The binder covers a helical surface of the bacterial small ribosomal subunit protein bS20, where a patch of leucine, isoleucine and methionine side chains lies among acidic residues and lysines. The binder is a nanobody, and it reaches this surface with its loops CDR1, CDR2 and CDR3. All the structures and effects described here are predictions from a model, and none has been checked by experiment.

Target sequence: MANIKSQKKRNKQNEANRLRNRVVRGSTRTAVAKARTAVVEKQENSEELVLKAIIALDKAAQKGIIHKNNAARKKSHLMKKLAASKQG

Starting nanobody: EVQLVESGGGLVQPGGSLRLSCAASGFTFDKYPIIGWVRRAPGKGEELVARLVIALRRTYYADSVKGRFTISADISKNTAYLQMNSLRVEDTAVYYCARKGYGDDPQDEETIWGQGTLVTVSS

A model of the two together, with the target as the first chain:
Amino acid sequence: MANIKSQKKRNKQNEANRLRNRVVRGSTRTAVAKARTAVVEKQENSEELVLKAIIALDKAAQKGIIHKNNAARKKSHLMKKLAASKQG
Amino acid sequence: EVQLVESGGGLVQPGGSLRLSCAASGFTFDKYPIIGWVRRAPGKGEELVARLVIALRRTYYADSVKGRFTISADISKNTAYLQMNSLRVEDTAVYYCARKGYGDDPQDEETIWGQGTLVTVSS
């Protein structure tokens, strides 16, 4: 018989990981959206919000929650938009 | 102990150049910090001279130093720099390096200041 105690521990860990991943994915989307809005509206804190979004994207990619190529594309888009809004 | 150590200050003639260094001690720079140089002249308040947002490759300079000063960082050497060219008497001040981090821990967002390095521009 398989080790039922070891299987239960792994199942609890997998469920916790799924919940954590959902929360991280949601907060990352929120950070990106806030940054995008701040850039479009030329808010004074747009630079800080873009930085926070970049950090969130990097962390999510490092944890494997989003693909690193997806994170890189979103970062590049935000940085280009920020640069255009600030003339540089 | 976590601190920033400035060096490179000294006495220089007007029109001269200096390069200030700011080395992290007890921690390492990563790619997210905001690095700043602030100066205090005798009898005057603080002036933010230069700021670098490393991850965004964006810089800010006070109007008083634009075109003369350049902020940079070398993450591999754990050091930030302020290149000061065409120095003027009014640039005489104590120059402080500051670093604001970003992370999950609120302590990471706290600004770390150096002890300052004196720059004197005089004939």

Numbering runs sequentially along each chain and follows no antibody scheme. At the start, the binder's Y32, I34, V53 and Y102 cover the target's L51 and I55. Around them, the binder's K31 pairs with target D58, its R51 and R58 with target E47, and its D104 with target K59. Each candidate is made from the incumbent, the best design so far, and compared with it.

What does L56V do in CDR2, where the leucine rests against the target's E47? Predicted binding is much weaker, and the model cannot place the binder reliably. Valine is shorter and branches next to the backbone, so it may lack the reach or shape this site needs.

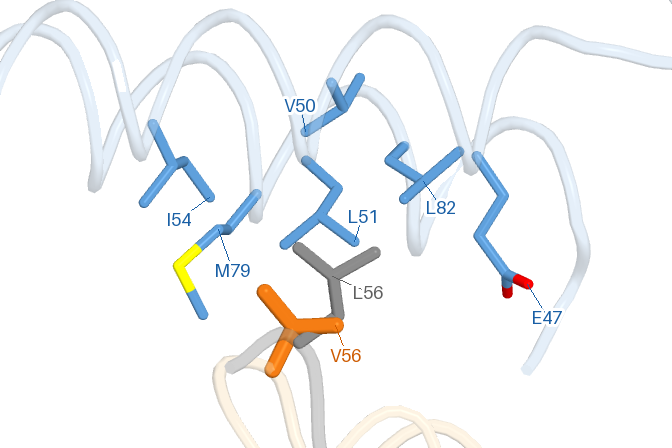
L56V is laid onto the earlier design's pose, with the old side chain in gray, the new one in orange and target residues, including E47, L51 and M79, in blue. Dashes in these pictures mark polar contacts in a single prediction; the text counts only contacts that most of the models share.

The binder's Y32, in CDR1, lies against target I55 and D58 and hydrogen-bonds to D58. How does Y32F fare? It is predicted to weaken binding sharply, leaving no dependable picture of the complex. Phenylalanine keeps the ring and lacks only the hydroxyl, which suggests that the bond to D58 helps anchor this loop.

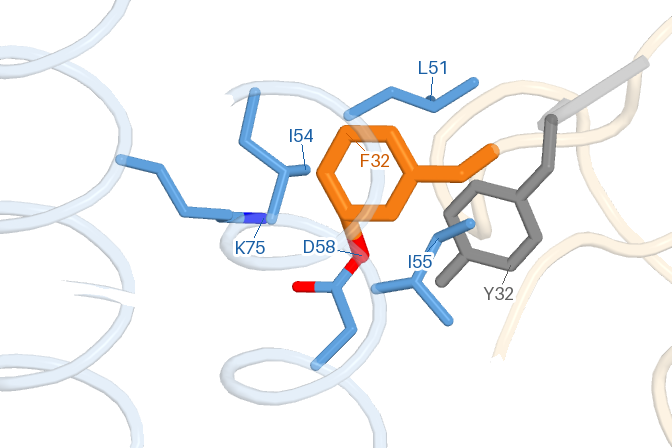
Y32F is shown with target residues including L51, I55 and D58.

What happens with A55I, at a CDR2 alanine that only grazes the target's L51 and M79? The calculation strongly disfavors it and settles on no clear binding arrangement. A larger nonpolar side chain suits these neighbors chemically, but there may be too little room for isoleucine.

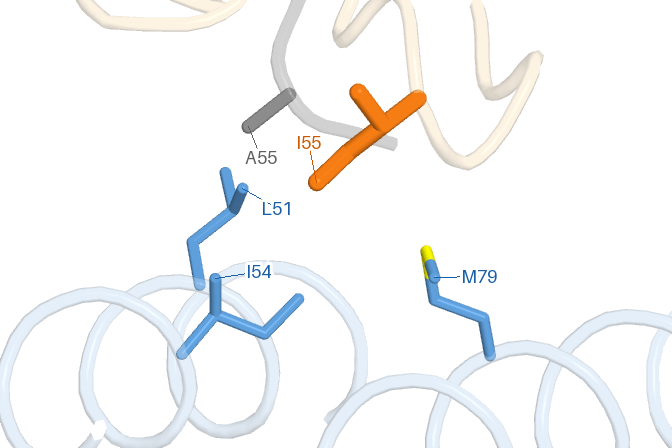
A55I appears beside target L51, I54 and M79.

How does A55L/Q107D compare, changing the same alanine along with a CDR3 glutamine that has no lasting contact with the target? Predicted affinity is far lower, and the binder's placement is uncertain. Leucine could crowd position 55 as isoleucine may, but its effect cannot be separated from that of the new negative charge.

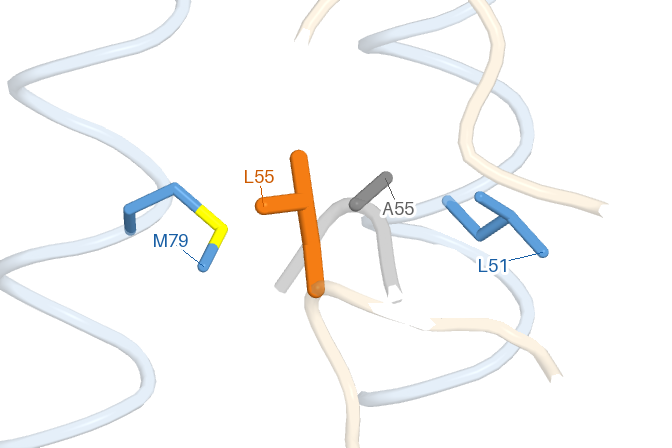
A55L is drawn with target L51 and M79.

What about A55V/P106G, which replaces that alanine and a CDR3 proline with no steady hold on the target? Predicted binding is stronger, and both substitutions enter the incumbent. The binder's V55 brushes target L51, I54 and M79, while its G106 lightly touches target K52 and I55. Elsewhere, binder Y32 gains contact with target L51 and binder D104 settles against target K59, although binder D108 now approaches the like-charged target E48. Glycine may let CDR3 seat itself better, but this candidate alone cannot divide the credit.

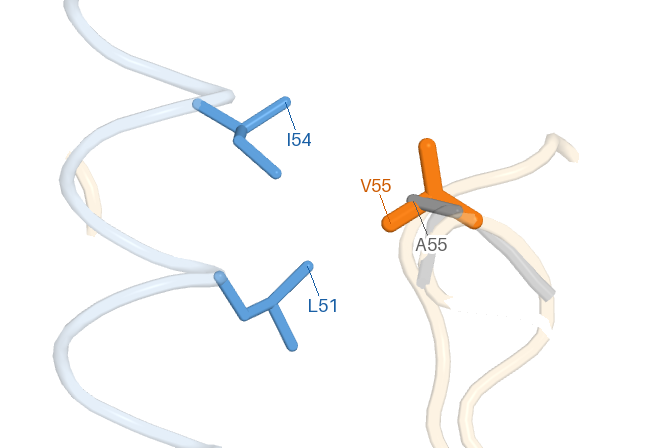
A55V is shown next to target L51 and I54.

What follows from G106P, which restores proline where the glycine skims target K52 and I55, while keeping the binder's V55? It is predicted to diminish binding greatly, and no reliable complex emerges. Glycine therefore matters in this background. Since it makes so little contact, its value probably lies in backbone shapes that proline's ring forbids.

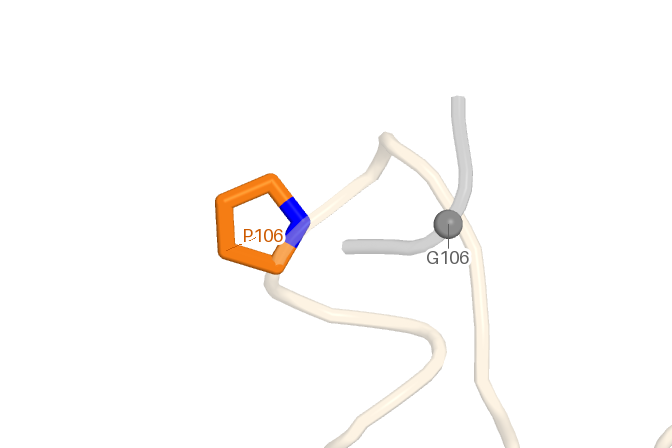
G106P is laid onto the earlier design's pose, with no target residue near enough to draw.

The binder's I34, in CDR1, sits against the target's L51. What is the effect of I34F? Predicted binding is far weaker, with no trustworthy structure to inspect. Both side chains are hydrophobic, so the likely difficulty is fitting a broad, rigid ring near the center of the interface.

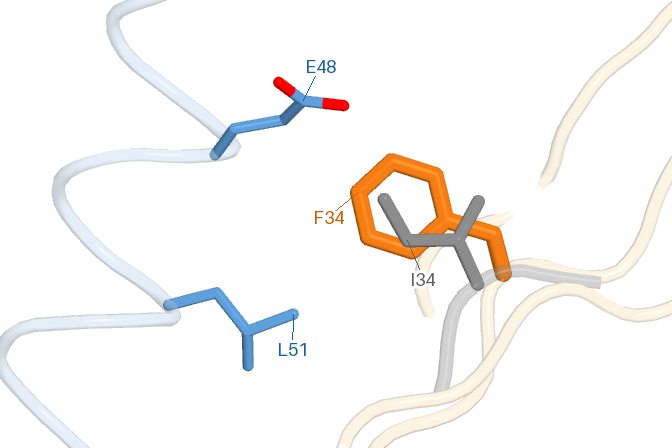
I34F appears with target E48 and L51.

Binder Y32 now touches target L51, I55 and D58 and keeps its hydrogen bond, while binder D108, in CDR3, forms a salt bridge with target K52 close to target E48. How does Y32D/D108Q do? The pair is heavily disfavored by the calculation, and the binding geometry is unresolved. Aspartate at 32 would remove the ring and bring negative charge toward D58. Glutamine at 108 would ease a repulsion but give up a salt bridge. Either substitution could contribute.

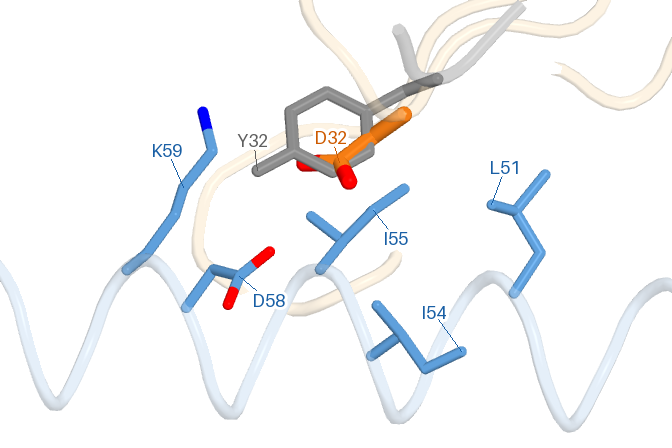
Y32D is drawn among target residues including I55, D58 and K59.

What comes of L56I, with the binder's leucine now lying against target E47 and M79? Predicted affinity is lower. The isoleucine contacts target V50 and L51 instead, and the binder's V55 presses more closely on target I54. Isoleucine matches leucine in size but branches early, as valine does, so shape appears to matter here.

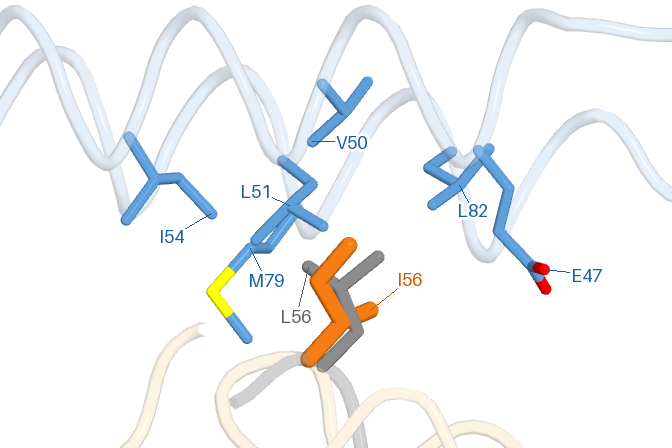
L56I is shown with target residues including E47, V50, L51 and M79.

In the incumbent, V53 of CDR2 makes only glancing contact with target E47 and L51. What does V53Y bring? It is predicted to weaken binding severely, and the model finds no convincing fit. Without contacts the cause is uncertain, but tyrosine's hydroxyl may land where it sheds water without finding a good hydrogen-bond partner.

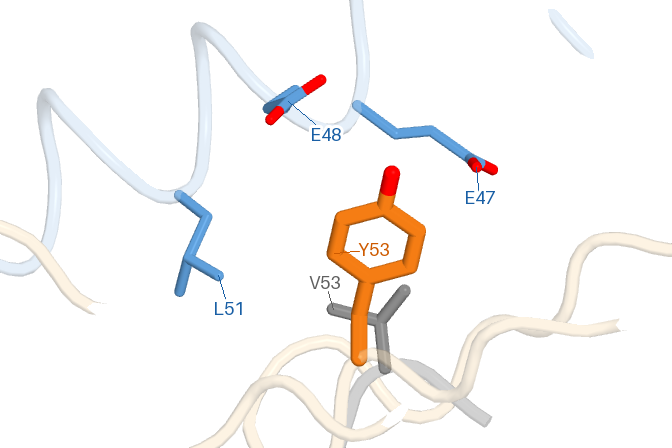
V53Y appears beside target E47, E48 and L51.

The binder's Y102, in CDR3, lies across target E48, L51, K52 and I55 and hydrogen-bonds to E48. How does Y102R compare? Predicted binding is much weaker. Arginine keeps only the contacts with L51 and I55. The binder's Y32 and I34 also lose their hold on target L51, and its K100 loses a salt bridge to target E48. The flat tyrosine ring seems to support the surrounding interface in a way that a flexible, charged chain cannot.

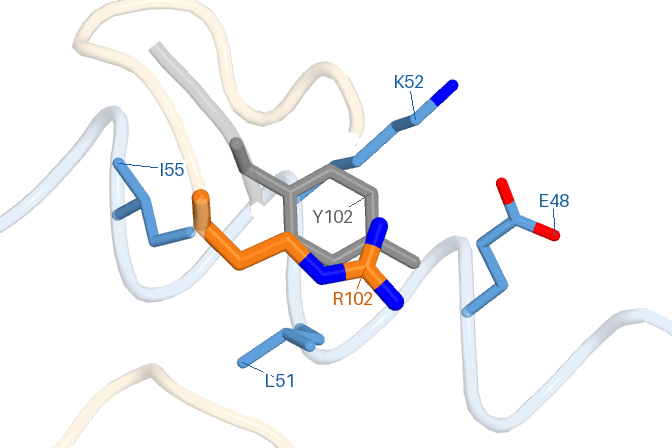
Y102R is drawn with target E48, L51, K52 and I55.

What does G106W do at the CDR3 glycine that grazes target K52 and I55? Predicted affinity is far lower, and the binder has no well-defined position. Tryptophan offers much more surface but less backbone freedom. Together with the proline result, this suggests that the loop needs a small, flexible residue here.

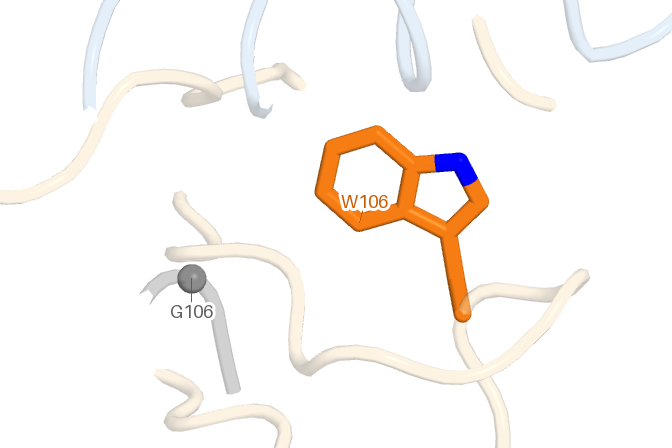
G106W is overlaid on the earlier design's pose, where no target residue lies close enough to be shown.

How does V53F fare, at the CDR2 valine that lightly touches target E47 and L51? It is predicted to boost binding, and this candidate becomes the incumbent. The phenylalanine rests against E47, plausibly along the nonpolar stretch of that side chain. A ring evidently fits here, which points to the hydroxyl as the likely trouble with tyrosine.

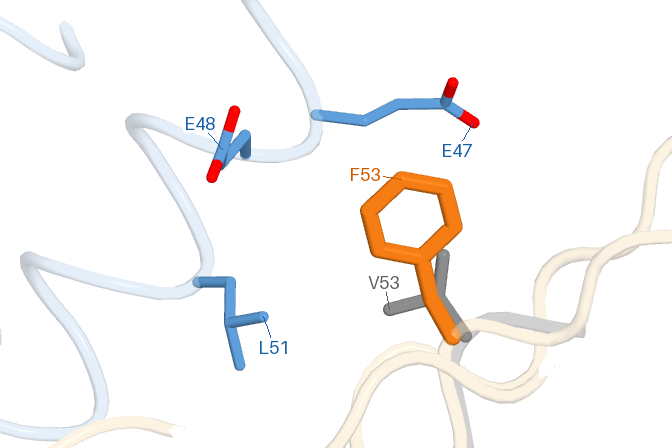
V53F is shown alongside target E47, E48 and L51.

Binder F53 lies against target E47, and binder Y102 still bonds to target E48 while covering L51, K52 and I55. What happens when F53Y/Y102F moves a hydroxyl from one ring to the other? The calculation strongly disfavors the exchange. Y53 stays on E47, while F102 keeps its other neighbors but loses E48. Binder V55 gains contact with target L51, but the binder's K31 loses its salt bridge to target D58, its Y32 no longer nestles against D58, and its R58 loses close packing with E47. Both substitutions may cost something, though only tyrosine at 53 has been tried alone.

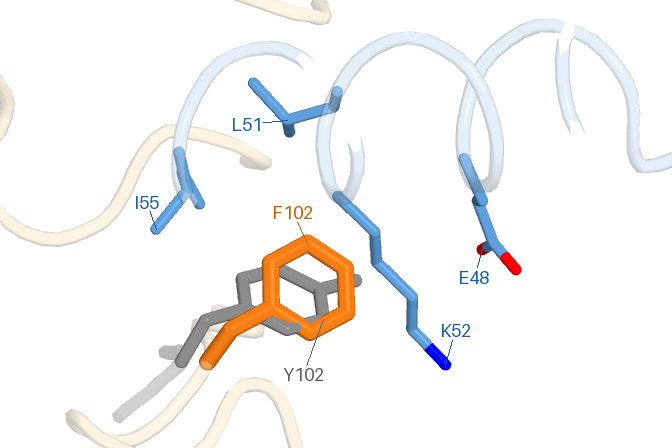
Y102F appears among target E48, L51, K52 and I55.

What is the effect of P33S, at a CDR1 proline that makes no sustained contact with the target? It is predicted to strengthen binding and is carried into the incumbent. Serine makes no steady contact either, but the binder's L56 gains contact with target M79. The local contacts do not explain the gain, although a freer backbone between binder Y32 and I34 may help.

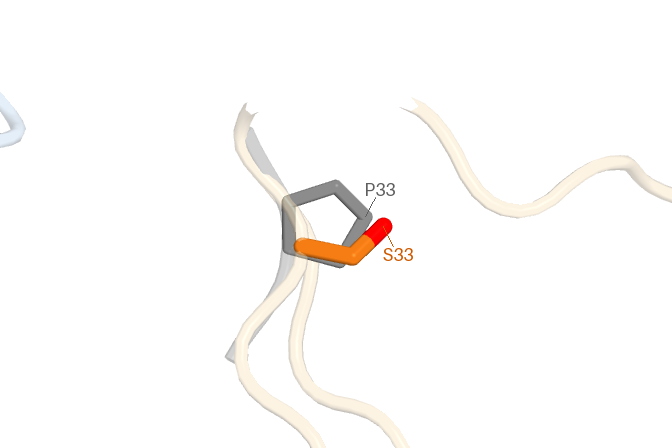
P33S is shown with no target residue within drawing distance.

And what of E109P, at a CDR3 glutamate that has no regular partner on the target? Predicted binding is about the same, so the incumbent stays. Proline also stands clear of the target. Binder L56 loses contact with target L51 and M79, while binder D108 is no longer close to the like-charged target E48. These shifts may offset each other or simply matter little.

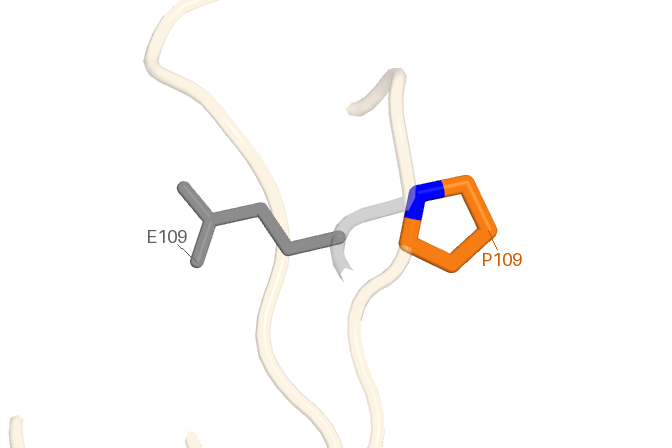
E109P is drawn without target residues, as none is close enough.

The binder's F53 rests on target E47, and its K100, in CDR3, forms a salt bridge with target E48. How does F53R/K100N do? Predicted affinity is much lower. R53 keeps the contact with E47 and adds a salt bridge to it, but N100 has no stable partner. Binder L56 also loses target M79, and binder K31 comes near the like-charged target K75. Losing the bridge to E48 may be costly, as may placing another arginine near the binder's R51 and R58, but the two effects are not separated.

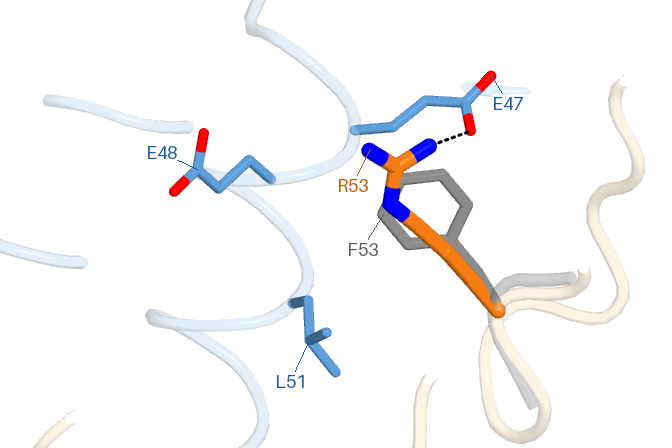
F53R appears next to target E47, E48 and L51.

What results from D104R, which reverses the charge of a CDR3 aspartate paired with the target's K59? Predicted affinity is essentially unchanged, and the incumbent is kept. The salt bridge gives way to a backbone hydrogen bond with K59, and binder L56 loses contact with target M79. The original charge pair probably adds little, as is common for salt bridges exposed to water, or the new bond makes up for it.

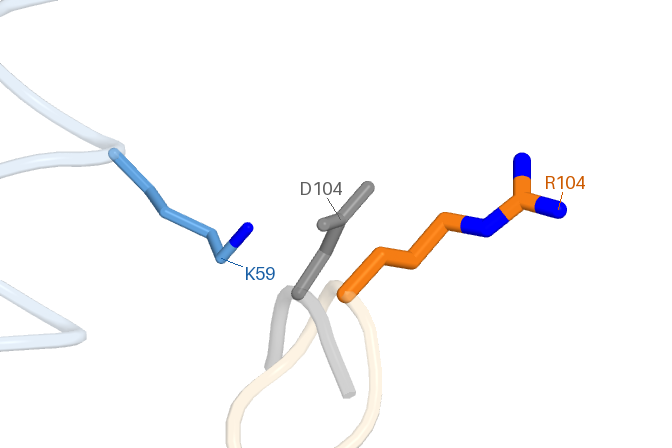
D104R is shown with target K59.

The best design overall carries P33S/V53F/A55V/P106G. Its predicted binding is far stronger than that of the starting nanobody, and its interface is modelled with confidence.

Final nanobody: EVQLVESGGGLVQPGGSLRLSCAASGFTFDKYSIIGWVRRAPGKGEELVARLFIVLRRTYYADSVKGRFTISADISKNTAYLQMNSLRVEDTAVYYCARKGYGDDGQDEETIWGQGTLVTVSS

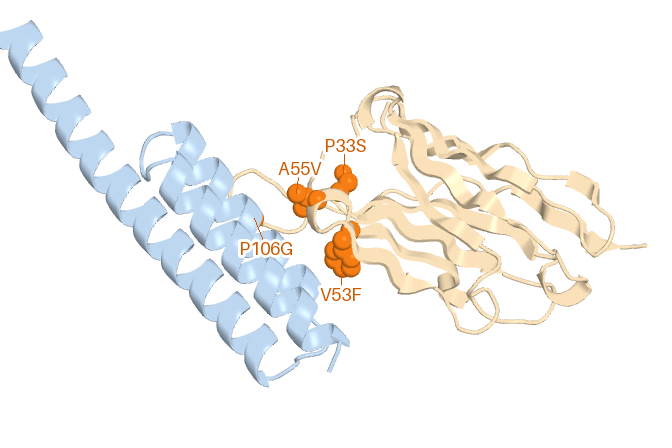
The whole final complex shows the target in pale blue and the binder in pale orange, with the side chains that differ from the start as orange spheres.

On this target, the predictions favor a binder that covers L51 and I55 with closely fitting side chains while meeting the acidic residues around them. The binder's Y32 and Y102 do both jobs, laying their rings on the hydrophobic patch and hydrogen-bonding to target D58 and E48, respectively. Binder I34 adds cover on target L51, and binder L56 spans target E47, L51 and M79, where leucine is preferred to valine or isoleucine. At binder position 53, the favored side chain is a plain aromatic ring against target E47.

Around this center, the favored design pairs opposite charges: binder K31 with target D58, R58 with target E47, K100 with target E48 and D108 with target K52. Its R58 also lies against target L82 and K86. None of these pairs is tested in isolation, while the one between binder D104 and target K59 appears replaceable. The calculation also prefers glycine at binder position 106 and serine over proline at 33, probably for the loop shapes they allow.

The changes to avoid, by these predictions, are removing the hydroxyl at binder position 32, introducing tyrosine at 53, trading the ring at 102 for arginine, and putting phenylalanine at 34, a side chain larger than valine at 55, or a rigid or bulky residue at 106.